Designing a minibinder for a molybdenum ABC transporter ATP-binding protein

The binder covers a patch of strands and loops, together with a short helical stretch, on a molybdenum ABC transporter ATP-binding protein from Hyphomicrobiales. This surface mixes hydrophobic side chains with charges of both signs. All structures and binding effects here are predicted by computation, not measured in a laboratory.

Target sequence: MSTTLVARVLRHDTRYGLSTLFFGDGELRVPLVDAPAGSGVRVTICARDVSIALSRPMDVSITNRLPGTIVALEPLALPFVRIGFNLGSTVLDVLVTSESVERLGLEPHLNAWAMIKTVAIGKDAVEPHDLPRPRTWRGTDSPDREPT

Starting binder, 94 residues: SKKYREKLKEKLKELFKEFLPGVESPNDLQYIFFLAKEIAKEILEEYLEDNPEFKKKYGKEVEEKFEDYFDELRKVFNKHIEELFEFVKEKNKQ

At the start, binder helix 2 lies across target Leu10 and Phe22, helix 1 touches target Trp137, and helix 3 reaches target Arg56 and Asp59. Every substitution is in the binder, and each variant is made from, and compared with, the best design so far.

1. Problem: Binder Glu18 in helix 1 grazes target Thr136, while Glu72 in helix 3 has no stable contact. What does p.Glu18Lys + p.Glu72Ala do? Solution: The pair is predicted to improve binding and is kept. Lys18 only brushes target Thr140 and Ala72 stays out of contact, so the contacts do not explain the gain.

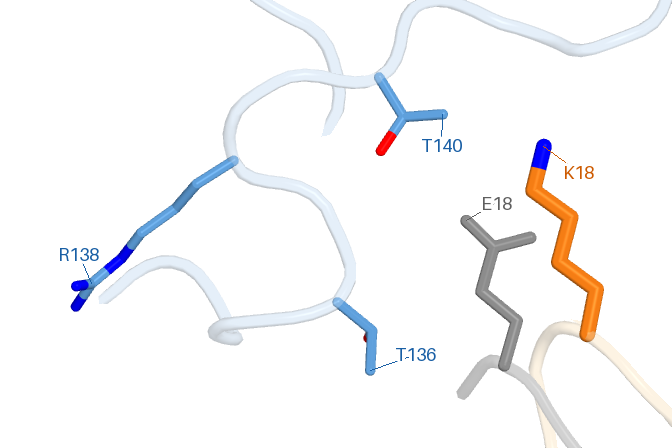
The p.Glu18Lys site, with the old side chain in gray, the new one in orange and target Thr136, Arg138 and Thr140 in blue. Only one of the repeated predictions is pictured each time, with dashes for its possible hydrogen bonds; the text goes by what most predictions agree on, which may be fewer bonds.

2. Problem: Binder Phe34 in helix 2 rests on target Leu10, Phe22, Gly26 and Glu27, and Glu67 in helix 3 on target Arg56. How does p.Phe34Gln + p.Glu67Leu fare? Solution: Computed binding goes down. The binder shifts, Gln34 hydrogen-bonds to target Glu27, and Leu67 lets go of the target. A polar amide probably covers this hydrophobic patch less well than a ring.

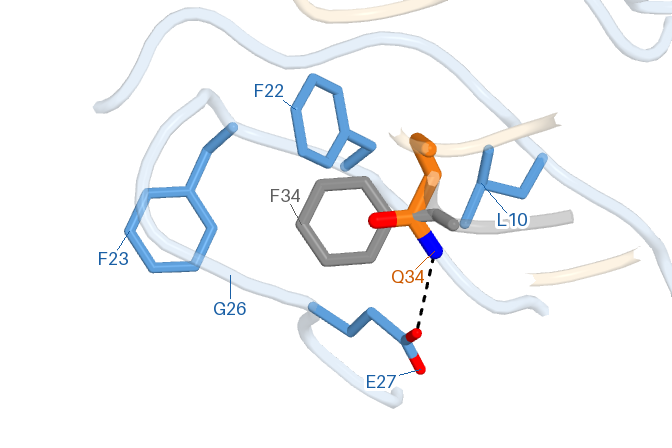
p.Phe34Gln beside target Leu10, Phe22, Gly26 and Glu27.

3. Problem: Binder Glu38 in helix 2 forms a salt bridge with target Arg11 but lies near the like-charged target Glu27. Glu64 in helix 3 touches target Met58. What follows from p.Glu38Met + p.Glu64Ile? Solution: Predicted binding is weaker. In a shifted pose, Ile64 meets target Arg56, Met38 finds no lasting partner, and binder Lys37 loses its salt bridge to target Glu27. Losing these polar links may outweigh the relief from repulsion.

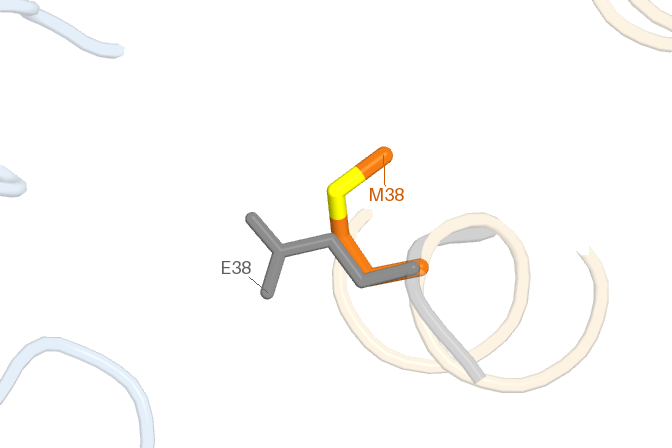
p.Glu38Met, with the old binder overlaid on the new pose and no target residue near enough to draw.

4. Problem: Binder Asp28 in helix 2 touches target Pro134, and Glu38 pairs with target Arg11. What is the effect of p.Asp28Ser + p.Glu38Arg? Solution: It is predicted to impair binding severely, and no reliable pose emerges. Arg38 might repel target Arg11, though the loss of Asp28 could also contribute.

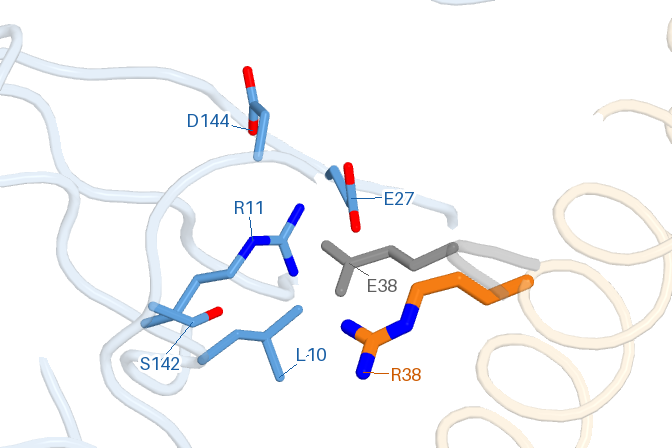
p.Glu38Arg near target Leu10, Arg11 and Glu27.

5. Problem: In helix 2, binder Asn27 skims target Arg8, Phe22 and Trp137, while Leu35 sits on target Leu10. What happens with p.Asn27Leu + p.Leu35Trp? Solution: Computed binding drops sharply. Leu27 lies against target Ala7, Arg8, Phe22 and Phe23, while Trp35 meets target Ser142 and Pro143 instead of Leu10. The binder moves and loses its salt bridge to target Glu27, suggesting that the added bulk disturbs the seating of the helix.

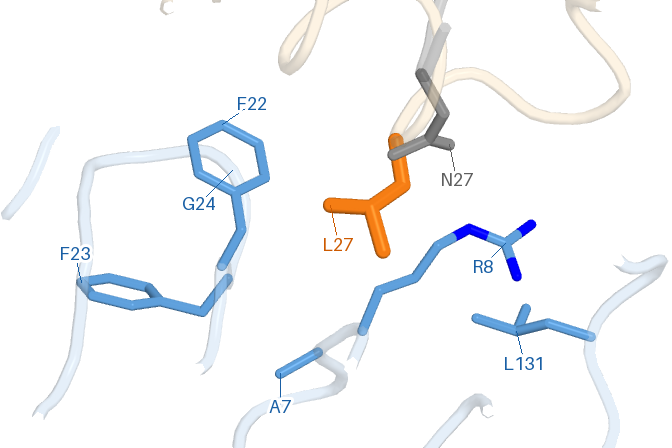
p.Asn27Leu among target Ala7, Arg8, Phe22 and Phe23.

6. Problem: Binder Phe34 covers target Leu10 and Phe22, while Glu42, further along helix 2, has no settled partner. What comes of p.Phe34Arg + p.Glu42Arg? Solution: Predicted binding is far weaker, and the binder cannot be placed with confidence. A charge on the hydrophobic patch and another near target Arg11 are both plausible causes.

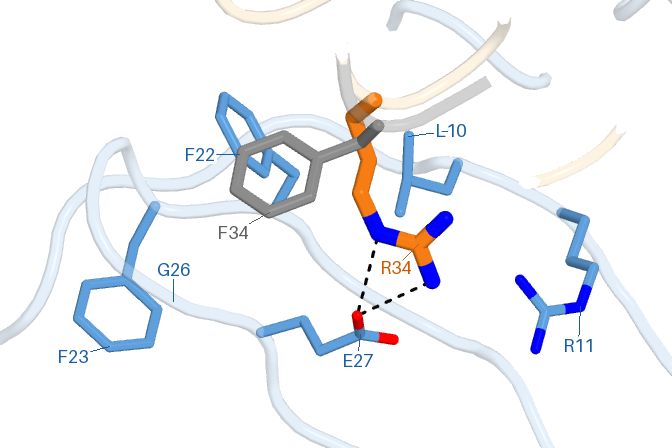
p.Phe34Arg with target Leu10, Arg11, Phe22 and Glu27.

7. Problem: Binder Asn27 lightly touches target Arg8, and Lys60 in helix 3 contacts target Met58 and forms a salt bridge with Asp59. How does p.Asn27Asp + p.Lys60Asn compare? Solution: Computed binding is essentially unchanged, and the pair is not kept. Asp27 gains a salt bridge to target Arg8, while Asn60 holds target Asp59 by a hydrogen bond. One ion pair may simply offset the loss of another.

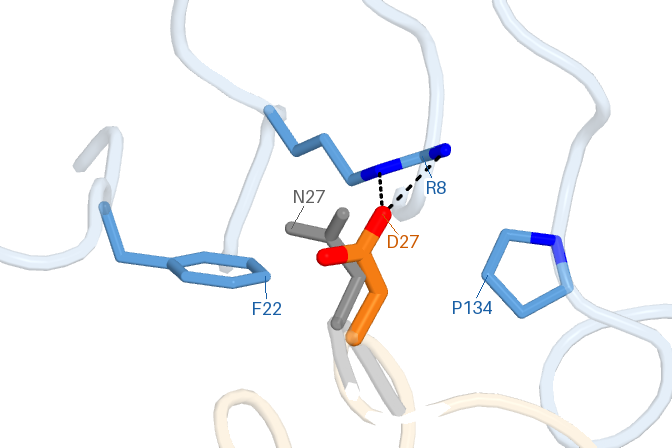
p.Asn27Asp beside target Arg8, Phe22 and Pro134.

8. Problem: Binder Tyr31 in helix 2 nestles against target Leu10, Phe22 and Trp137. What does removing its hydroxyl with p.Tyr31Phe do? Solution: This is predicted to weaken binding greatly, leaving no trustworthy pose. As the only change, it implicates the hydroxyl, which may help position the ring through hydrogen bonding.

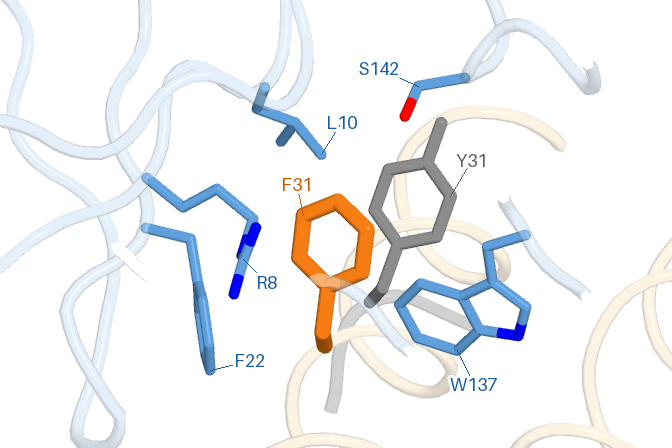
p.Tyr31Phe among target Arg8, Leu10, Phe22 and Trp137.

9. Problem: Binder Phe34 lies on target Leu10 and Phe22, and Lys37, a turn away, pairs with target Glu27. How does p.Phe34Leu + p.Lys37His perform? Solution: Computed binding falls steeply, and the pose is uncertain. Leucine offers less flat surface and histidine is shorter than lysine and mostly neutral, so either could be responsible.

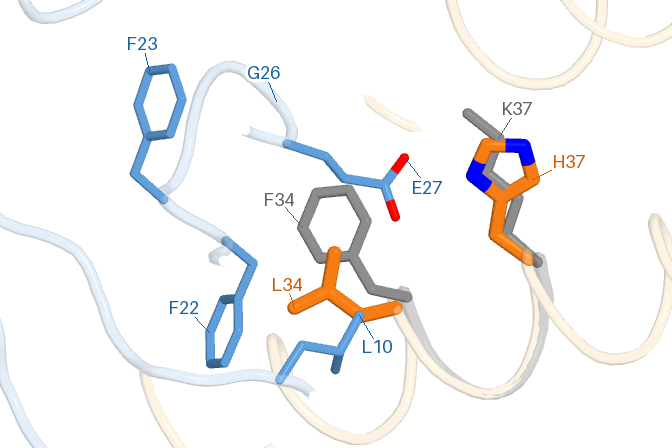
p.Phe34Leu + p.Lys37His, overlaid on the earlier design's pose, with target Leu10, Phe22 and Glu27.

10. Problem: Binder Glu24, in a loop, just reaches target Arg135, while Phe34 spans target Leu10 and Phe22. What results from p.Glu24Asp + p.Phe34Leu? Solution: Predicted binding is much weaker, with no dependable pose. Leu34 has now accompanied two large losses, which suggests that hydrophobicity alone cannot replace the ring, although neither variant isolates it.

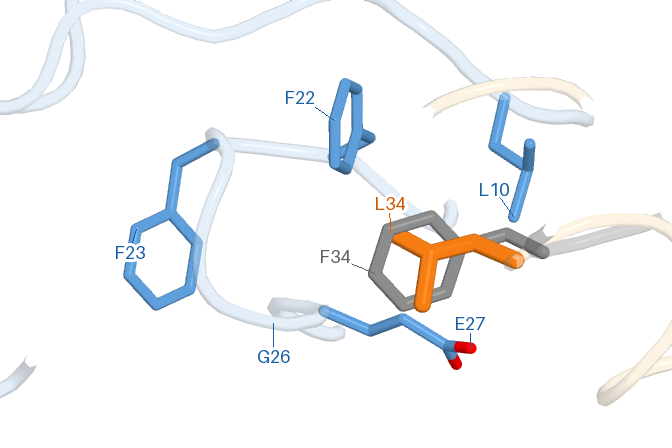
p.Phe34Leu next to target Leu10, Phe22, Gly26 and Glu27.

11. Problem: Binder Tyr31 contacts target Leu10, Phe22 and Trp137, and Glu63 in helix 3 grazes target Met58. What about p.Tyr31Phe + p.Glu63Val? Solution: The pair is predicted to impair binding heavily. In a displaced pose, Phe31 keeps those partners and adds target Arg8, while Val63 has none. Together with variant 8, this suggests that ring packing does not make up for the missing hydroxyl.

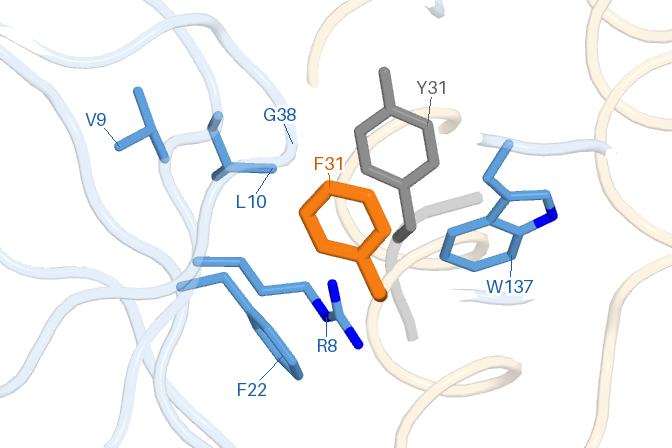
p.Tyr31Phe with target Arg8, Val9, Leu10, Phe22, Gly38 and Trp137.

12. Problem: Binder Asp28 rests on target Pro134, and Glu64 on target Met58. Where does p.Asp28Arg + p.Glu64Leu lead? Solution: Computed binding goes far down, and no convincing pose is found. Arg28 would bring positive charge toward target Arg133 and Arg135, a possible source of repulsion, but its effect cannot be separated from that of Leu64.

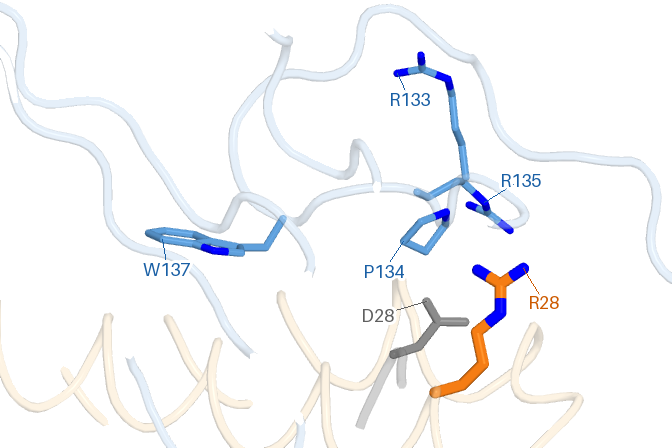
p.Asp28Arg near target Arg133, Pro134, Arg135 and Trp137.

13. Problem: Binder Gln30 in helix 2 leans on target Phe22. What changes with p.Gln30Lys? Solution: It is predicted to strengthen binding and is carried forward. Lys30 retains the contact and adds a salt bridge to target Asp25. The pose adjusts, bringing binder Phe19 against target Trp137, with a backbone hydrogen bond. Lysine probably suits this spot because its hydrocarbon stem can lie on the ring while its charged tip reaches the acidic loop.

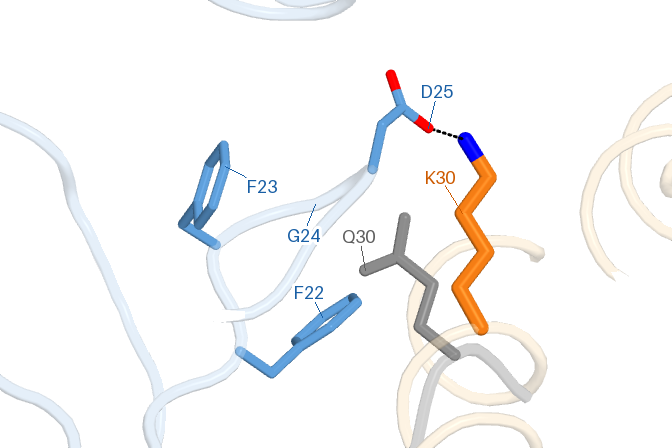
p.Gln30Lys beside target Phe22 and Asp25.

14. Problem: Binder Glu38 and Glu42 now both form salt bridges with target Arg11, and Glu38 remains close to target Glu27. What does p.Glu38His + p.Glu42Asp do? Solution: Predicted binding is stronger, and both substitutions are kept. His38 hydrogen-bonds to target Arg11 and Glu27, while Asp42 maintains a salt bridge to Arg11. Histidine plausibly removes the repulsion while keeping polar links that methionine could not make, though the gain belongs to the pair.

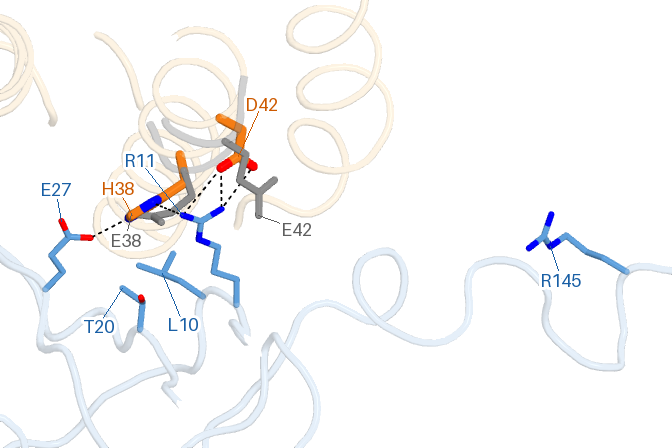
p.Glu38His + p.Glu42Asp with target Leu10, Arg11 and Glu27.

15. Problem: Binder Phe34 still contacts target Leu10, Phe22, Gly26 and Glu27. What does adding a hydroxyl with p.Phe34Tyr do? Solution: Computed binding stays about level, so Phe34 remains. Tyr34 touches the same residues, suggesting that the aromatic ring does the work and the hydroxyl is merely tolerated.

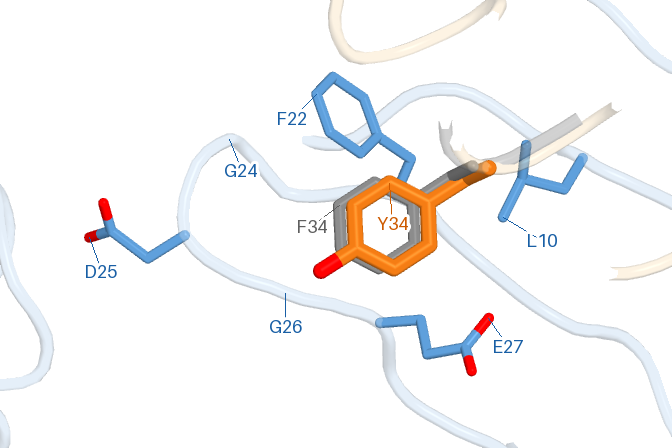
p.Phe34Tyr against target Leu10, Phe22, Gly26 and Glu27.

16. Problem: Binder Asp42 pairs with target Arg11, and Arg74 in helix 3 brushes target Asp25. How does p.Asp42Lys + p.Arg74Gly fare? Solution: It is predicted to weaken binding substantially. Lys42 only skims target Asp144, Gly74 has no stable contact, and binder His38 loses its hydrogen bond to target Glu27. Charge reversal beside target Arg11 is a likely cause, though glycine may also loosen helix 3.

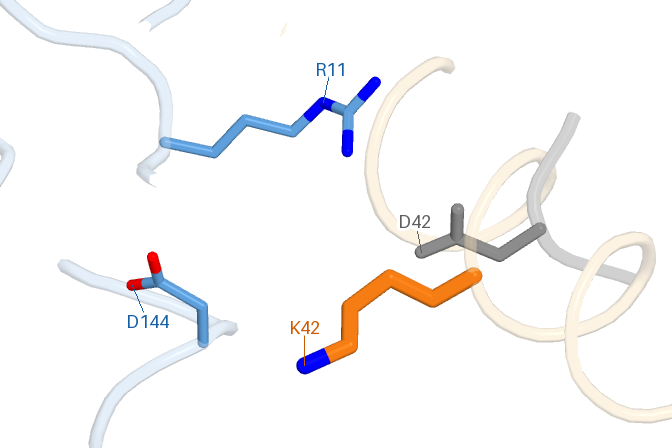
p.Asp42Lys with target Arg11 and Asp144.

17. Problem: Binder Tyr31 now touches target Arg8, Val9, Leu10, Phe22 and Trp137 and hydrogen-bonds to the backbone of target Val9 and Gly38. Phe34 shares target Leu10 and Phe22 with it. What follows from p.Tyr31Leu + p.Phe34Arg? Solution: Computed binding plunges, and the placement is unreliable. Removing both rings and the hydroxyl probably dismantles the center of the interface.

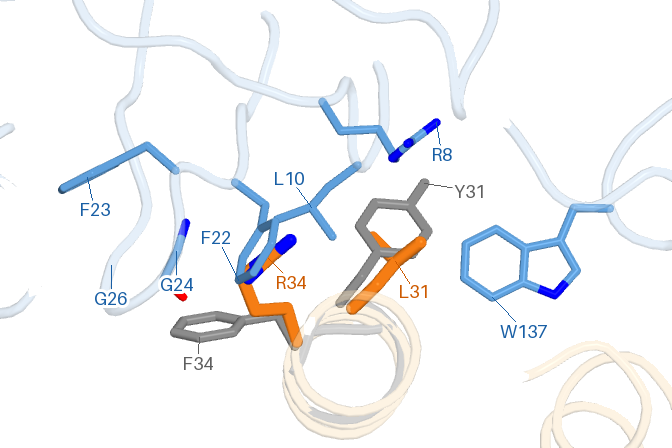
p.Tyr31Leu + p.Phe34Arg, overlaid on the earlier design's pose, with target Arg8, Leu10, Phe22 and Trp137.

18. Problem: Binder Phe19 in helix 1 holds target Trp137 by packing and a backbone hydrogen bond, while Leu84 in helix 3 has no lasting contact. What is the effect of p.Phe19Tyr + p.Leu84Ile? Solution: Predicted binding is much the same, and the pair is not adopted. Tyr19 preserves both interactions and adds a hydrogen bond to target Thr140, perhaps too exposed to water to matter. Ile84 stays out of contact.

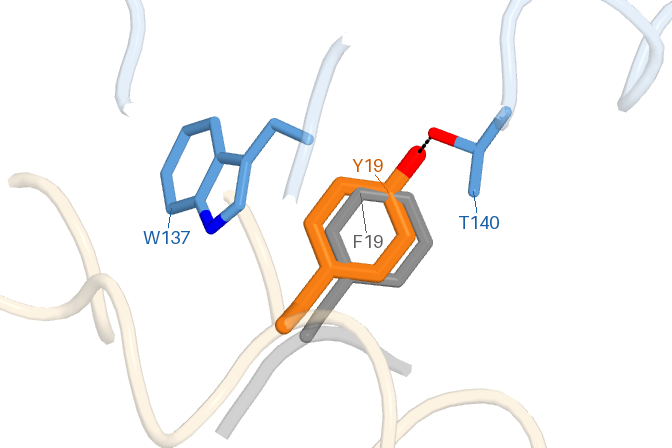
p.Phe19Tyr beside target Trp137 and Thr140.

The best design overall is variant 14, which carries p.Glu18Lys + p.Gln30Lys + p.Glu38His + p.Glu42Asp + p.Glu72Ala. Its predicted binding is far stronger than the starting design's, and its interface is modelled with confidence.

Final binder: SKKYREKLKEKLKELFKKFLPGVESPNDLKYIFFLAKHIAKDILEEYLEDNPEFKKKYGKEVEEKFEDYFDALRKVFNKHIEELFEFVKEKNKQ

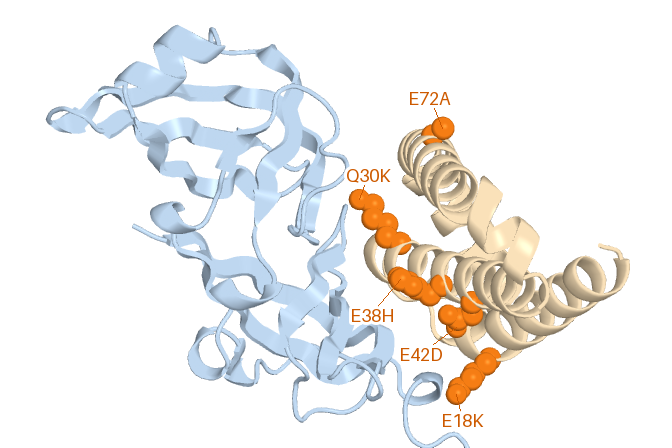
The final complex, with the target in pale blue, the binder in pale orange and side chains that differ from the start as orange spheres.

The predictions favor a binder that covers target Leu10 and Phe22 with two aromatic rings from helix 2. Binder position 31 calls for tyrosine, whose hydroxyl probably anchors it to the target backbone, while position 34 accepts phenylalanine or tyrosine. Binder Leu35 adds packing on target Leu10, and either of those rings at position 19 suits target Trp137.

Around this center, the predictions favor lysine at binder position 30, although its salt bridge to target Asp25 is not seen in the final model. They also favor Lys37 facing target Glu27, His38 between target Arg11 and Glu27, and an acid at position 42 facing target Arg11. On helix 3, Lys60 pairs with target Asp59, and Asp68 and Asp71 with target Arg56.

The clearest change to avoid is removing the hydroxyl of binder Tyr31. On the evidence of paired substitutions, the predictions also disfavor a nonaromatic residue at 34, replacing Asp28, arginine or lysine near target Arg11, and added hydrophobic bulk at 27 and 35 together.